We start with a nanobody that sits against a helical face of a bacterial DUF190 domain-containing protein. Nothing here is measured in a lab: the structures and the effect of every mutation are computer predictions.

Here is the target: MAIKATFFLPQRDNDGRDLTSEINAVQEECFVAFGGWTLMGYFKGVWRMESGVRQTDVSAVYMVILEEVDLPLLEAILKRFKAKTTQEAIFLEVVQNVDIRFL

And here is the starting nanobody: QVQLVESGGGLVQAGGSLRLSCAASRSDLRLFFMGWYRQAPGKQRELVADISLGGNTDYADSVKGRFTIARDNAKNTAYLQMNSLKPEDTAVYYCNAVVMSGGTEELWGQGTQVTVSS

Predicted complex (target, then binder):
């Protein structure tokens, strides 16, 4: 059963390091695993870190359509991205029980 | 059940090379990630290198430029070429794989000892 997932990848790490190569890896892995991805846009976000510090970032917002059984694989891909960074968390939204049609 | 069969470890002098291999016991599985972790006595297990089905690689900073990971997708086999070995590379090396189908599952090998003498 197909599901819709949306996730945010910050363009820069907390120390200012550019994350373009890490994001490109996620794009390729999503293409190989799920057949594709959609870049929905770039959004500015503000988060409170565990230290209490205000973090402002610009994130690329991605959507993928995948089979429900493959959700743990998407989670593994995003955890691998997180492990290459100092990010404390990666935002993932999952919408289940949706009617997805390709005309 | 699926097992990861590891080989290639052993004793080597500092500056030497070893090649580790890890093969899945079934070739009909789709393994998305394959790689190695290592654990030295008294230390936590750490990622050494992994490679995705699409060929994207990741290396620990301590091994970059010395170790190279590759995979043969037809055989569900990964290889770790370890060059310019140092005594601090001494550890048990565990093969790891993430299965792509039937729900995501993580597989671990039994470990192979790598010992680098100074």
């Amino acid at each position: 059963m197909a599901i819709k997932a949306t996730f945010f990848l910050p363009q820069r790490d907390n120390d200012g390091r550019d994350l373009t190569s890490e994001i490109n890896a996620v794009q390729e892995e999503c293409f190989v695993a799920f057949g594709g991805w959609t870049l929905m846009g770039y959004f500015k976000g503000v988060w409170r870190m565990e230290s209490g510090v205000r973090q402002t970032d610009v994130s690329a917002v991605y959507m993928v359509i995948l089979e429900e059984v493959d959700l743990p694989l998407l989670e593994a891909i995003l955890k691998r991205f997180k492990a290459k960074t100092t990010q404390e968390a990666i935002f993932l939204e999952v919408v289940q029980n949706v009617d997805i049609r390709f005309l | 059940q699926v097992q990861l069969v590891e080989s290639g470890g052993g004793l080597v002098q500092a500056g030497g090379s070893l090649r580790l291999s890890c093969a899945a016991s079934r070739s009909d599985l789709r393994l998305f990630f394959m790689g190695w972790y290592r654990q030295a006595p008294g230390k936590q297990r750490e990622l050494v290198a992994d490679i995705s089905l699409g060929g994207n690689t990741d290396y620990a900073d301590s091994v970059k430029g010395r170790f190279t990971i590759a995979r043969d997708n037809a055989k569900n086999t990964a290889y770790l070429q370890m060059n310019s070995l140092k005594p601090e590379d001494t550890a048990v090396y565990y093969c790891n794989a993430v299965v792509m189908s039937g729900g995501t599952e993580e597989l671990w090998g039994q470990g192979t000892q790598v010992t680098v003498s100074s």

We number straight along each chain, without an antibody numbering scheme. In the binder's first loop, CDR1, Phe32 lies against the target's Glu29, Val32, Ala33, Leu73 and Ile77, while Phe33 meets the target's Glu29, Ala76, Ile77 and Arg80. From CDR2, Asp50 forms a salt bridge with the target's Arg80, and Ser52, Leu53, Asn56 and Asp58 touch the target's Glu29, Val32, Ala25 and Lys84, respectively. From CDR3, Met100 and Thr104 gather around the target's Leu73. This design is the current lead, and each trial mutates the lead and is compared with it.

Our first trial changes Phe33 to Tyr and Leu53 to Thr, and the binder likely ranks below the current lead. The variant has no reliable placement on the target. Both mutations bring a hydroxyl to largely nonpolar contacts, near the target's Ile77 and Val32, and burying those groups may be costly.

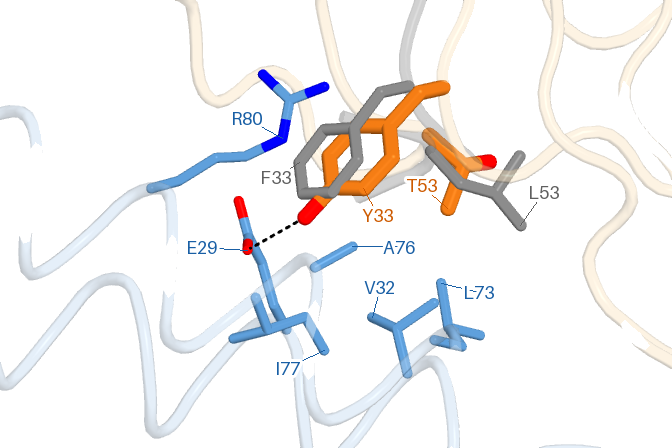
Phe33 to Tyr and Leu53 to Thr near the target's Val32, Ile77 and Arg80, with old side chains gray, new ones orange and target residues blue. These views use one predicted model apiece and draw its polar contacts as dashes; some don't hold up in repeat predictions, and the text doesn't count them.

Swapped into the current lead, Gly54 to Val and Met100 to His boost predicted binding. Glycine only grazes the target's Val32, whereas valine rests against it and reaches Glu28 and Glu29. Histidine keeps methionine's contacts with the target's Ala33 and Leu73 and adds a hydrogen bond to its Asp70. Elsewhere, the binder's Arg30 gains a hydrogen bond to the backbone of the target's Val32, and Ser52 gains one to the target's Glu29, which Phe33 stops touching. Either mutation could be responsible, and we carry both forward.

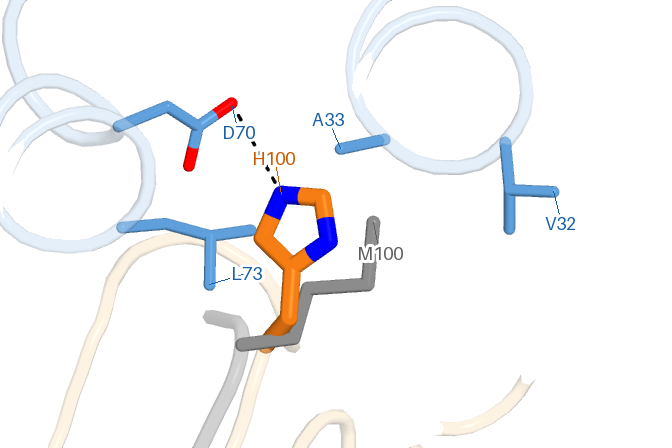
Met100 to His beside the target's Ala33, Asp70 and Leu73.

The variant with Phe32 to Tyr and Phe33 to Leu is likely to bind far less avidly than the current lead. Its position becomes uncertain. Tyrosine adds a polar tip among the target's Val32, Leu73 and Ile77, and leucine gives up a broad ring, so both may spoil the nonpolar fit.

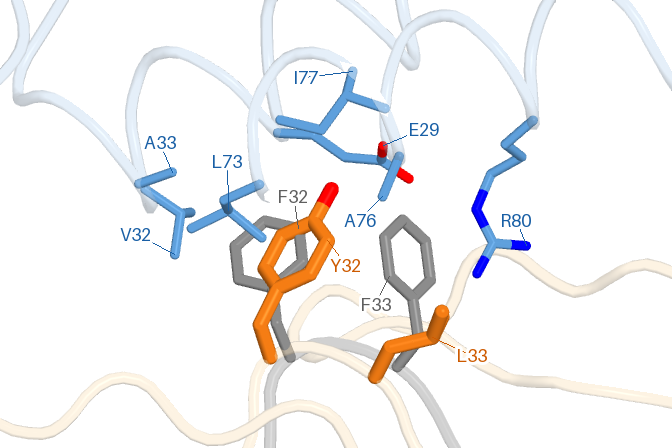
Phe32 to Tyr and Phe33 to Leu near the target's Val32, Leu73 and Ile77.

Taken together, Arg30 to Met and Asp50 to Tyr may well leave the binder holding far less tightly. No dependable complex emerges. Methionine cannot make arginine's hydrogen bond to the backbone of the target's Val32, and tyrosine cannot form a salt bridge with the target's Arg80. Either loss could matter.

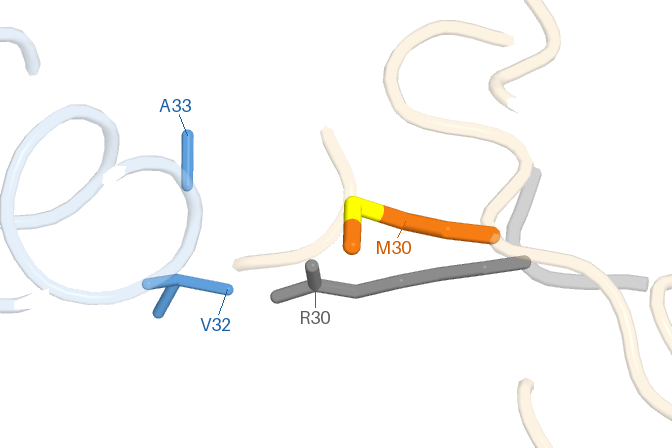
Arg30 to Met beside the target's Val32 and Ala33.

For Phe33 to Arg with Thr57 to Ala, predicted affinity is sharply down. The binder finds no clear seat. Thr57 bonds to the target's Lys84 through its backbone, which alanine retains, so suspicion falls on the arginine, a positive charge next to the target's Arg80 and nonpolar Ile77.

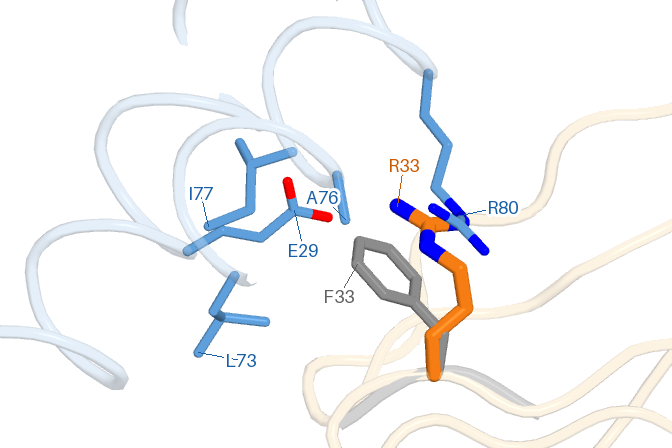
Phe33 to Arg, overlaid on the earlier design's pose, near the target's Ile77 and Arg80.

We try Arg30 to Lys and Asn56 to Gln, and modelled binding drops steeply. These sound conservative, yet the docking becomes unreliable. Asn56 hydrogen bonds to the target's Glu29 and Lys84, and glutamine is a carbon longer, while lysine lacks arginine's flat, branched bonding tip. Preserving charge or polarity may not preserve the geometry.

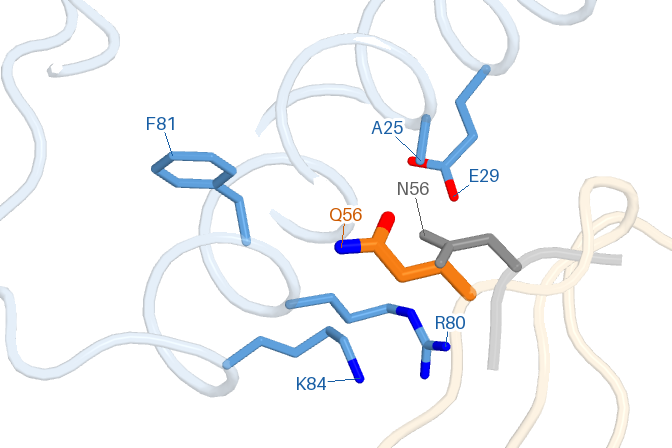
Asn56 to Gln near the target's Ala25, Glu29 and Lys84.

With Phe32 to Trp and Asn56 to Ser, the binder likely ranks far below the current lead. We get no trustworthy new contacts. Tryptophan may be too large for phenylalanine's place between the target's Val32 and Leu73, though serine also shortens the reach toward the target's Glu29.

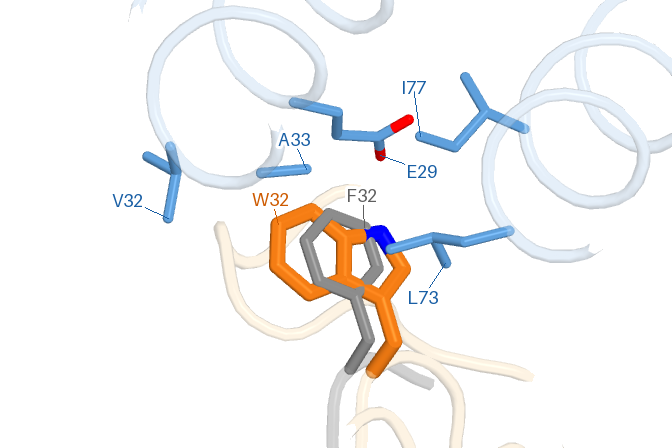
Phe32 to Trp among the target's Val32, Ala33, Leu73 and Ile77.

Put into the current lead, Phe32 to Glu, Phe33 to Leu and Thr57 to Arg severely impair predicted binding. The arrangement is left unresolved. Glutamate brings a negative charge into a greasy patch beside the target's Glu29, leucine removes the neighboring ring, and arginine adds positive charge near the target's Lys84. Any of these could contribute.

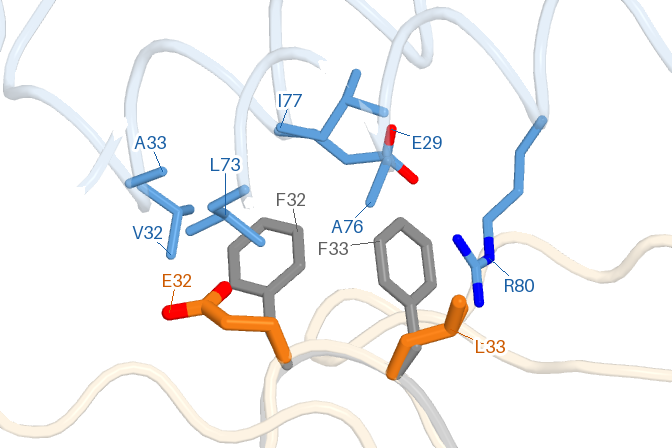
Phe32 to Glu and Phe33 to Leu, overlaid on the earlier design's pose, near the target's Glu29, Leu73 and Ile77.

The variant with Val54 to His and Gly103 to Trp is expected to bind far less avidly. It cannot be placed with confidence. Val54 fits against the target's Glu28, Glu29 and Val32, while Gly103 skims the target's Val69 and Asp70. Rings may crowd these spots, and losing glycine may also restrict CDR3.

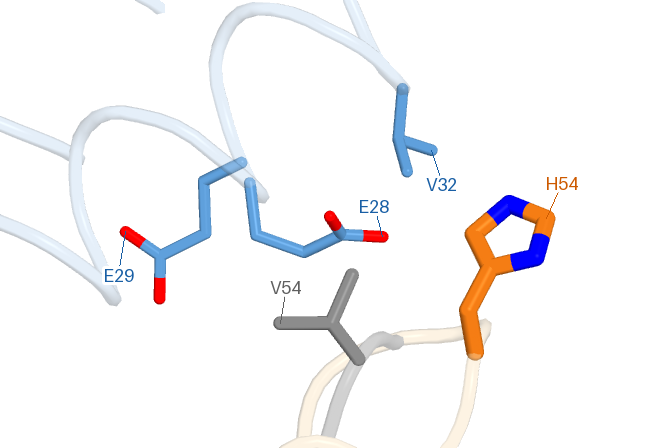
Val54 to His beside the target's Glu28, Glu29 and Val32.

As a pair, Ser52 to Arg and Leu53 to Tyr may well make binding far looser. No convincing pose survives. Arginine looks like a natural partner for the target's Glu29, but little Ser52 already hydrogen bonds to it, so there may be no room. Tyrosine adds further bulk near the target's Val32.

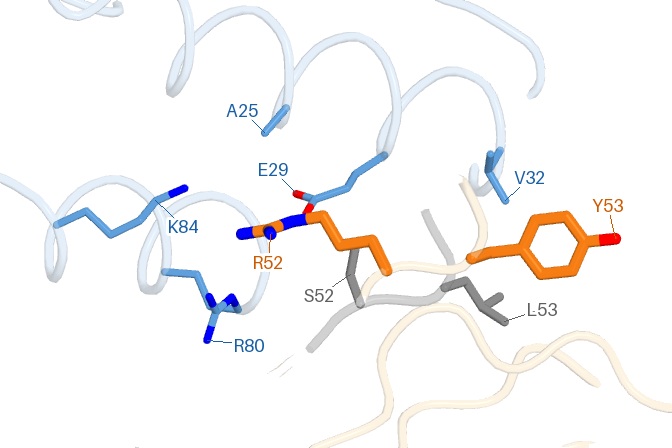
Ser52 to Arg and Leu53 to Tyr near the target's Glu29 and Val32.

For Val54 to Leu, His100 to Leu and Thr104 to Ser, the affinity forecast is far lower. The binding mode is unclear. Leucine at 100 cannot hydrogen bond to the target's Asp70, leucine at 54 changes the shape presented to the target's Glu28 and Glu29, and serine removes a methyl near the target's Pro72. We cannot separate these effects.

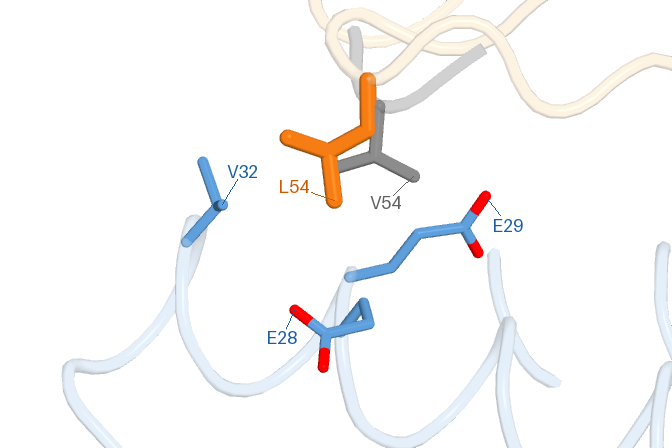
Val54 to Leu against the target's Glu28, Glu29 and Val32.

We try Leu53 to Ile and Thr57 to Ile, and modelled binding rises. Position 53 still just brushes the target's Val32, and position 57 keeps its backbone hydrogen bond to the target's Lys84. The contacts do not explain the gain, though isoleucine might help shape the loop. Both mutations join the current lead.

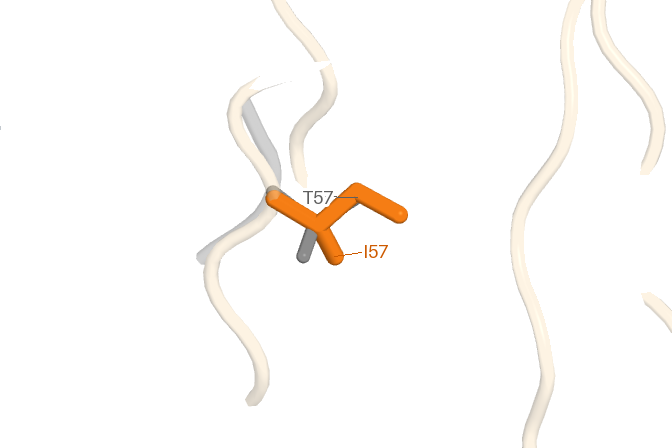
Thr57 to Ile, with no target residue close enough to be drawn.

With Arg30, Phe33 and Thr104 all changed to Trp, the binder likely ranks below the current lead. Trp33 keeps phenylalanine's contacts, and Trp104 additionally reaches the target's Ala76. But Trp30 loses the hydrogen bond to the backbone of the target's Val32, and the binder's His100 loses its bond to the target's Asp70. The extra bulk apparently does not repay those losses.

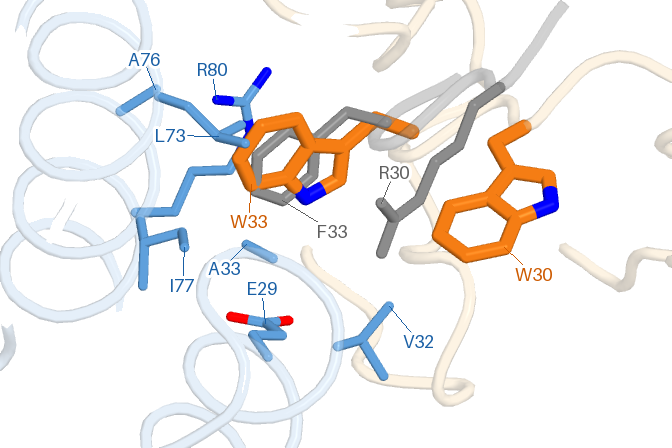
Phe33 to Trp and Arg30 to Trp near the target's Val32, Ile77 and Arg80.

Swapped in together, Arg30 to Lys, Gly103 to Arg and Thr104 to Phe greatly impair predicted binding. The placement turns doubtful. We again disturb the partner of the target's Val32 backbone, and the larger CDR3 side chains may crowd the target's Val69, Asp70 and Pro72.

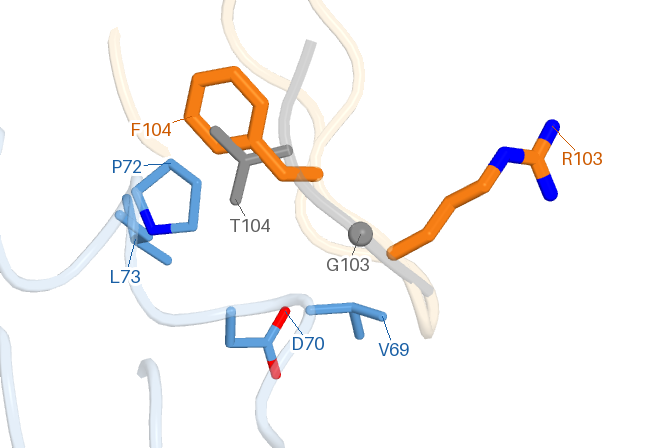
Thr104 to Phe and Gly103 to Arg beside the target's Val69, Asp70, Pro72 and Leu73.

The variant with Asn56 to Tyr and Ile57 to Glu is likely to bind far less avidly. It settles into no reliable orientation. Tyrosine probably cannot reproduce asparagine's compact bridge between the target's Glu29 and Lys84, and any attraction between glutamate and that lysine seems insufficient.

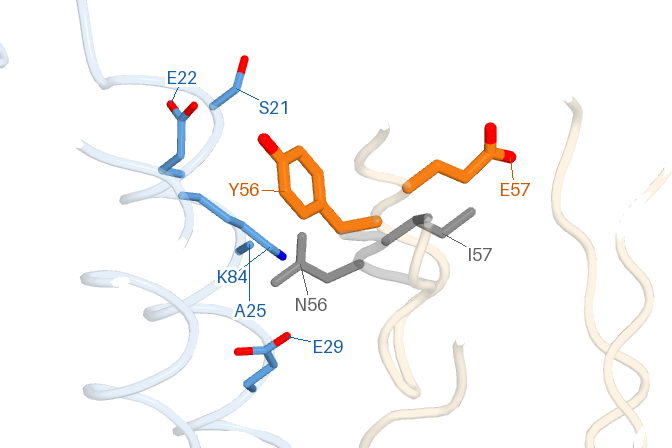
Asn56 to Tyr and Ile57 to Glu near the target's Ala25, Glu29 and Lys84.

Taken together, Arg30 to Ser and Phe32 to Met may well weaken the hold greatly. The interface is poorly defined. Serine is probably too short to reach the backbone of the target's Val32, and methionine, though nonpolar, lacks the rigid ring that lies against the target's Leu73 and Ile77.

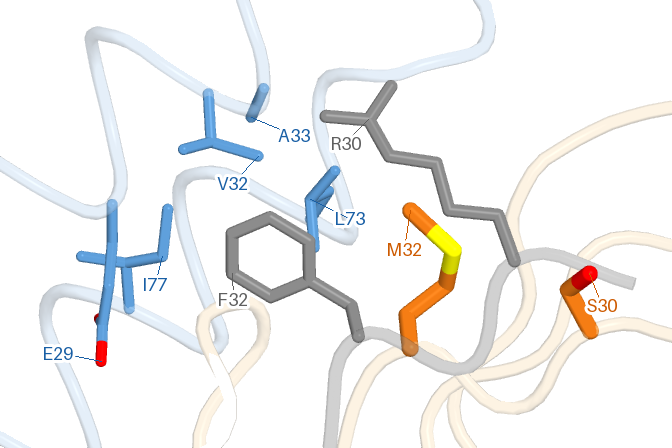
Phe32 to Met and Arg30 to Ser near the target's Val32, Leu73 and Ile77.

For Val54 to Ile, Asn56 to Ser and His100 to Phe, predicted affinity is down. Ile54 trades the target's Val32 for Ala25. Ser56 gives up the target's Glu29, keeps the bond to Lys84 and adds a backbone hydrogen bond with the target's Arg80. Phe100 gains contact with the target's Val32 but cannot bond to its Asp70, a plausible part of the cost.

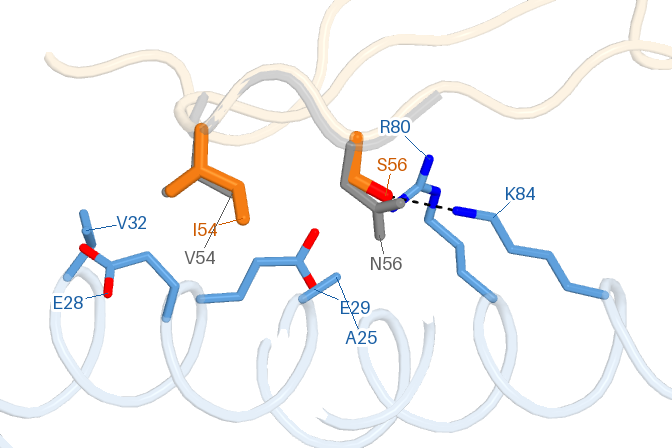
Val54 to Ile and Asn56 to Ser near the target's Ala25, Glu29 and Lys84.

We try Asn56 to Ser, Asp58 to Ile and Thr104 to Ser, and modelled binding rises. Ser56 lets go of the target's Ala25 and Glu29 but still hydrogen bonds to Lys84. Aspartate touches only that lysine, whereas Ile58 lies along both it and the target's Arg80, perhaps exploiting their long nonpolar stems. Ser104 makes lighter contact around the target's Pro72, and the binder's Ile57 loses its backbone bond. Both serines have appeared in poorer variants, which makes Ile58 a tempting explanation, but it is never tested alone. All three are carried forward.

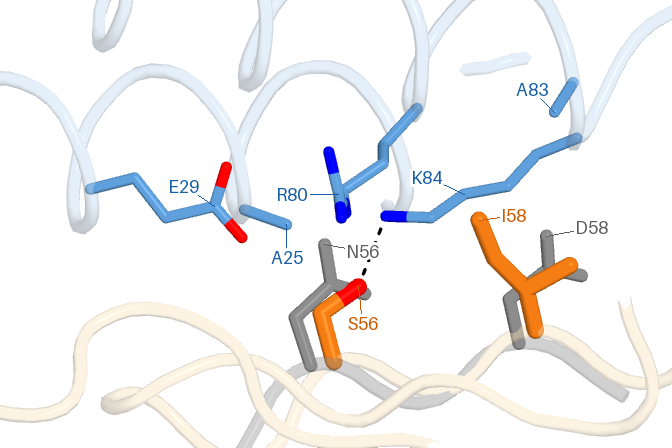
Asn56 to Ser and Asp58 to Ile near the target's Arg80 and Lys84.

With Met34 to Val, Val98 to Met and Ser101 to Gly, the binder likely ranks alongside the current lead. Positions 34 and 101 make no steady contact before or after, and position 98 only shifts its glancing touch around the target's Leu73. These seem peripheral, and the lead stays as it is.

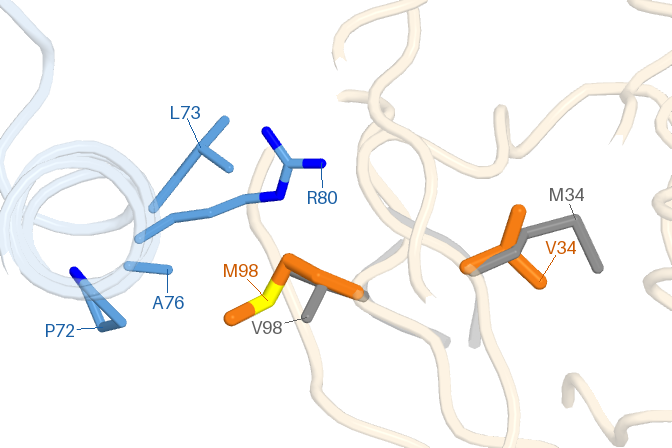
Val98 to Met and Met34 to Val, with the target's Pro72, Leu73, Ala76 and Arg80.

So the best design carries Ile53, Val54, Ser56, Ile57, Ile58, His100 and Ser104. It is predicted to bind far better than the start, with moderate confidence in its interface.

Here is its sequence: QVQLVESGGGLVQAGGSLRLSCAASRSDLRLFFMGWYRQAPGKQRELVADISIVGSIIYADSVKGRFTIARDNAKNTAYLQMNSLKPEDTAVYYCNAVVHSGGSEELWGQGTQVTVSS

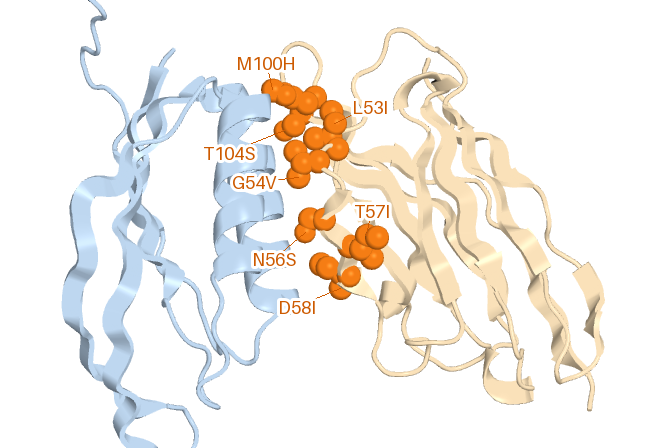
The whole final complex, with the target pale blue, the binder pale orange and side chains that differ from the start as orange spheres.

What does this target want? With the caution that mutations always come in groups, the predictions favor phenylalanines at binder positions 32 and 33, covering the target's Val32, Ala33, Leu73, Ala76 and Ile77. Around them, they favor well-placed polar partners: Arg30 for the backbone of the target's Val32, Asp50 for its Arg80, Ser52 for its Glu29, Ser56 for its Lys84 and His100 for its Asp70. Branched nonpolar side chains suit CDR2, with valine at 54 and isoleucine at 53, 57 and 58, the last lying along the target's Arg80 and Lys84. The predictions argue against replacing either phenylalanine, even conservatively, against giving up Arg30 or the hydrogen bond from His100, and against bulky side chains at binder positions 52, 56, 103 and 104.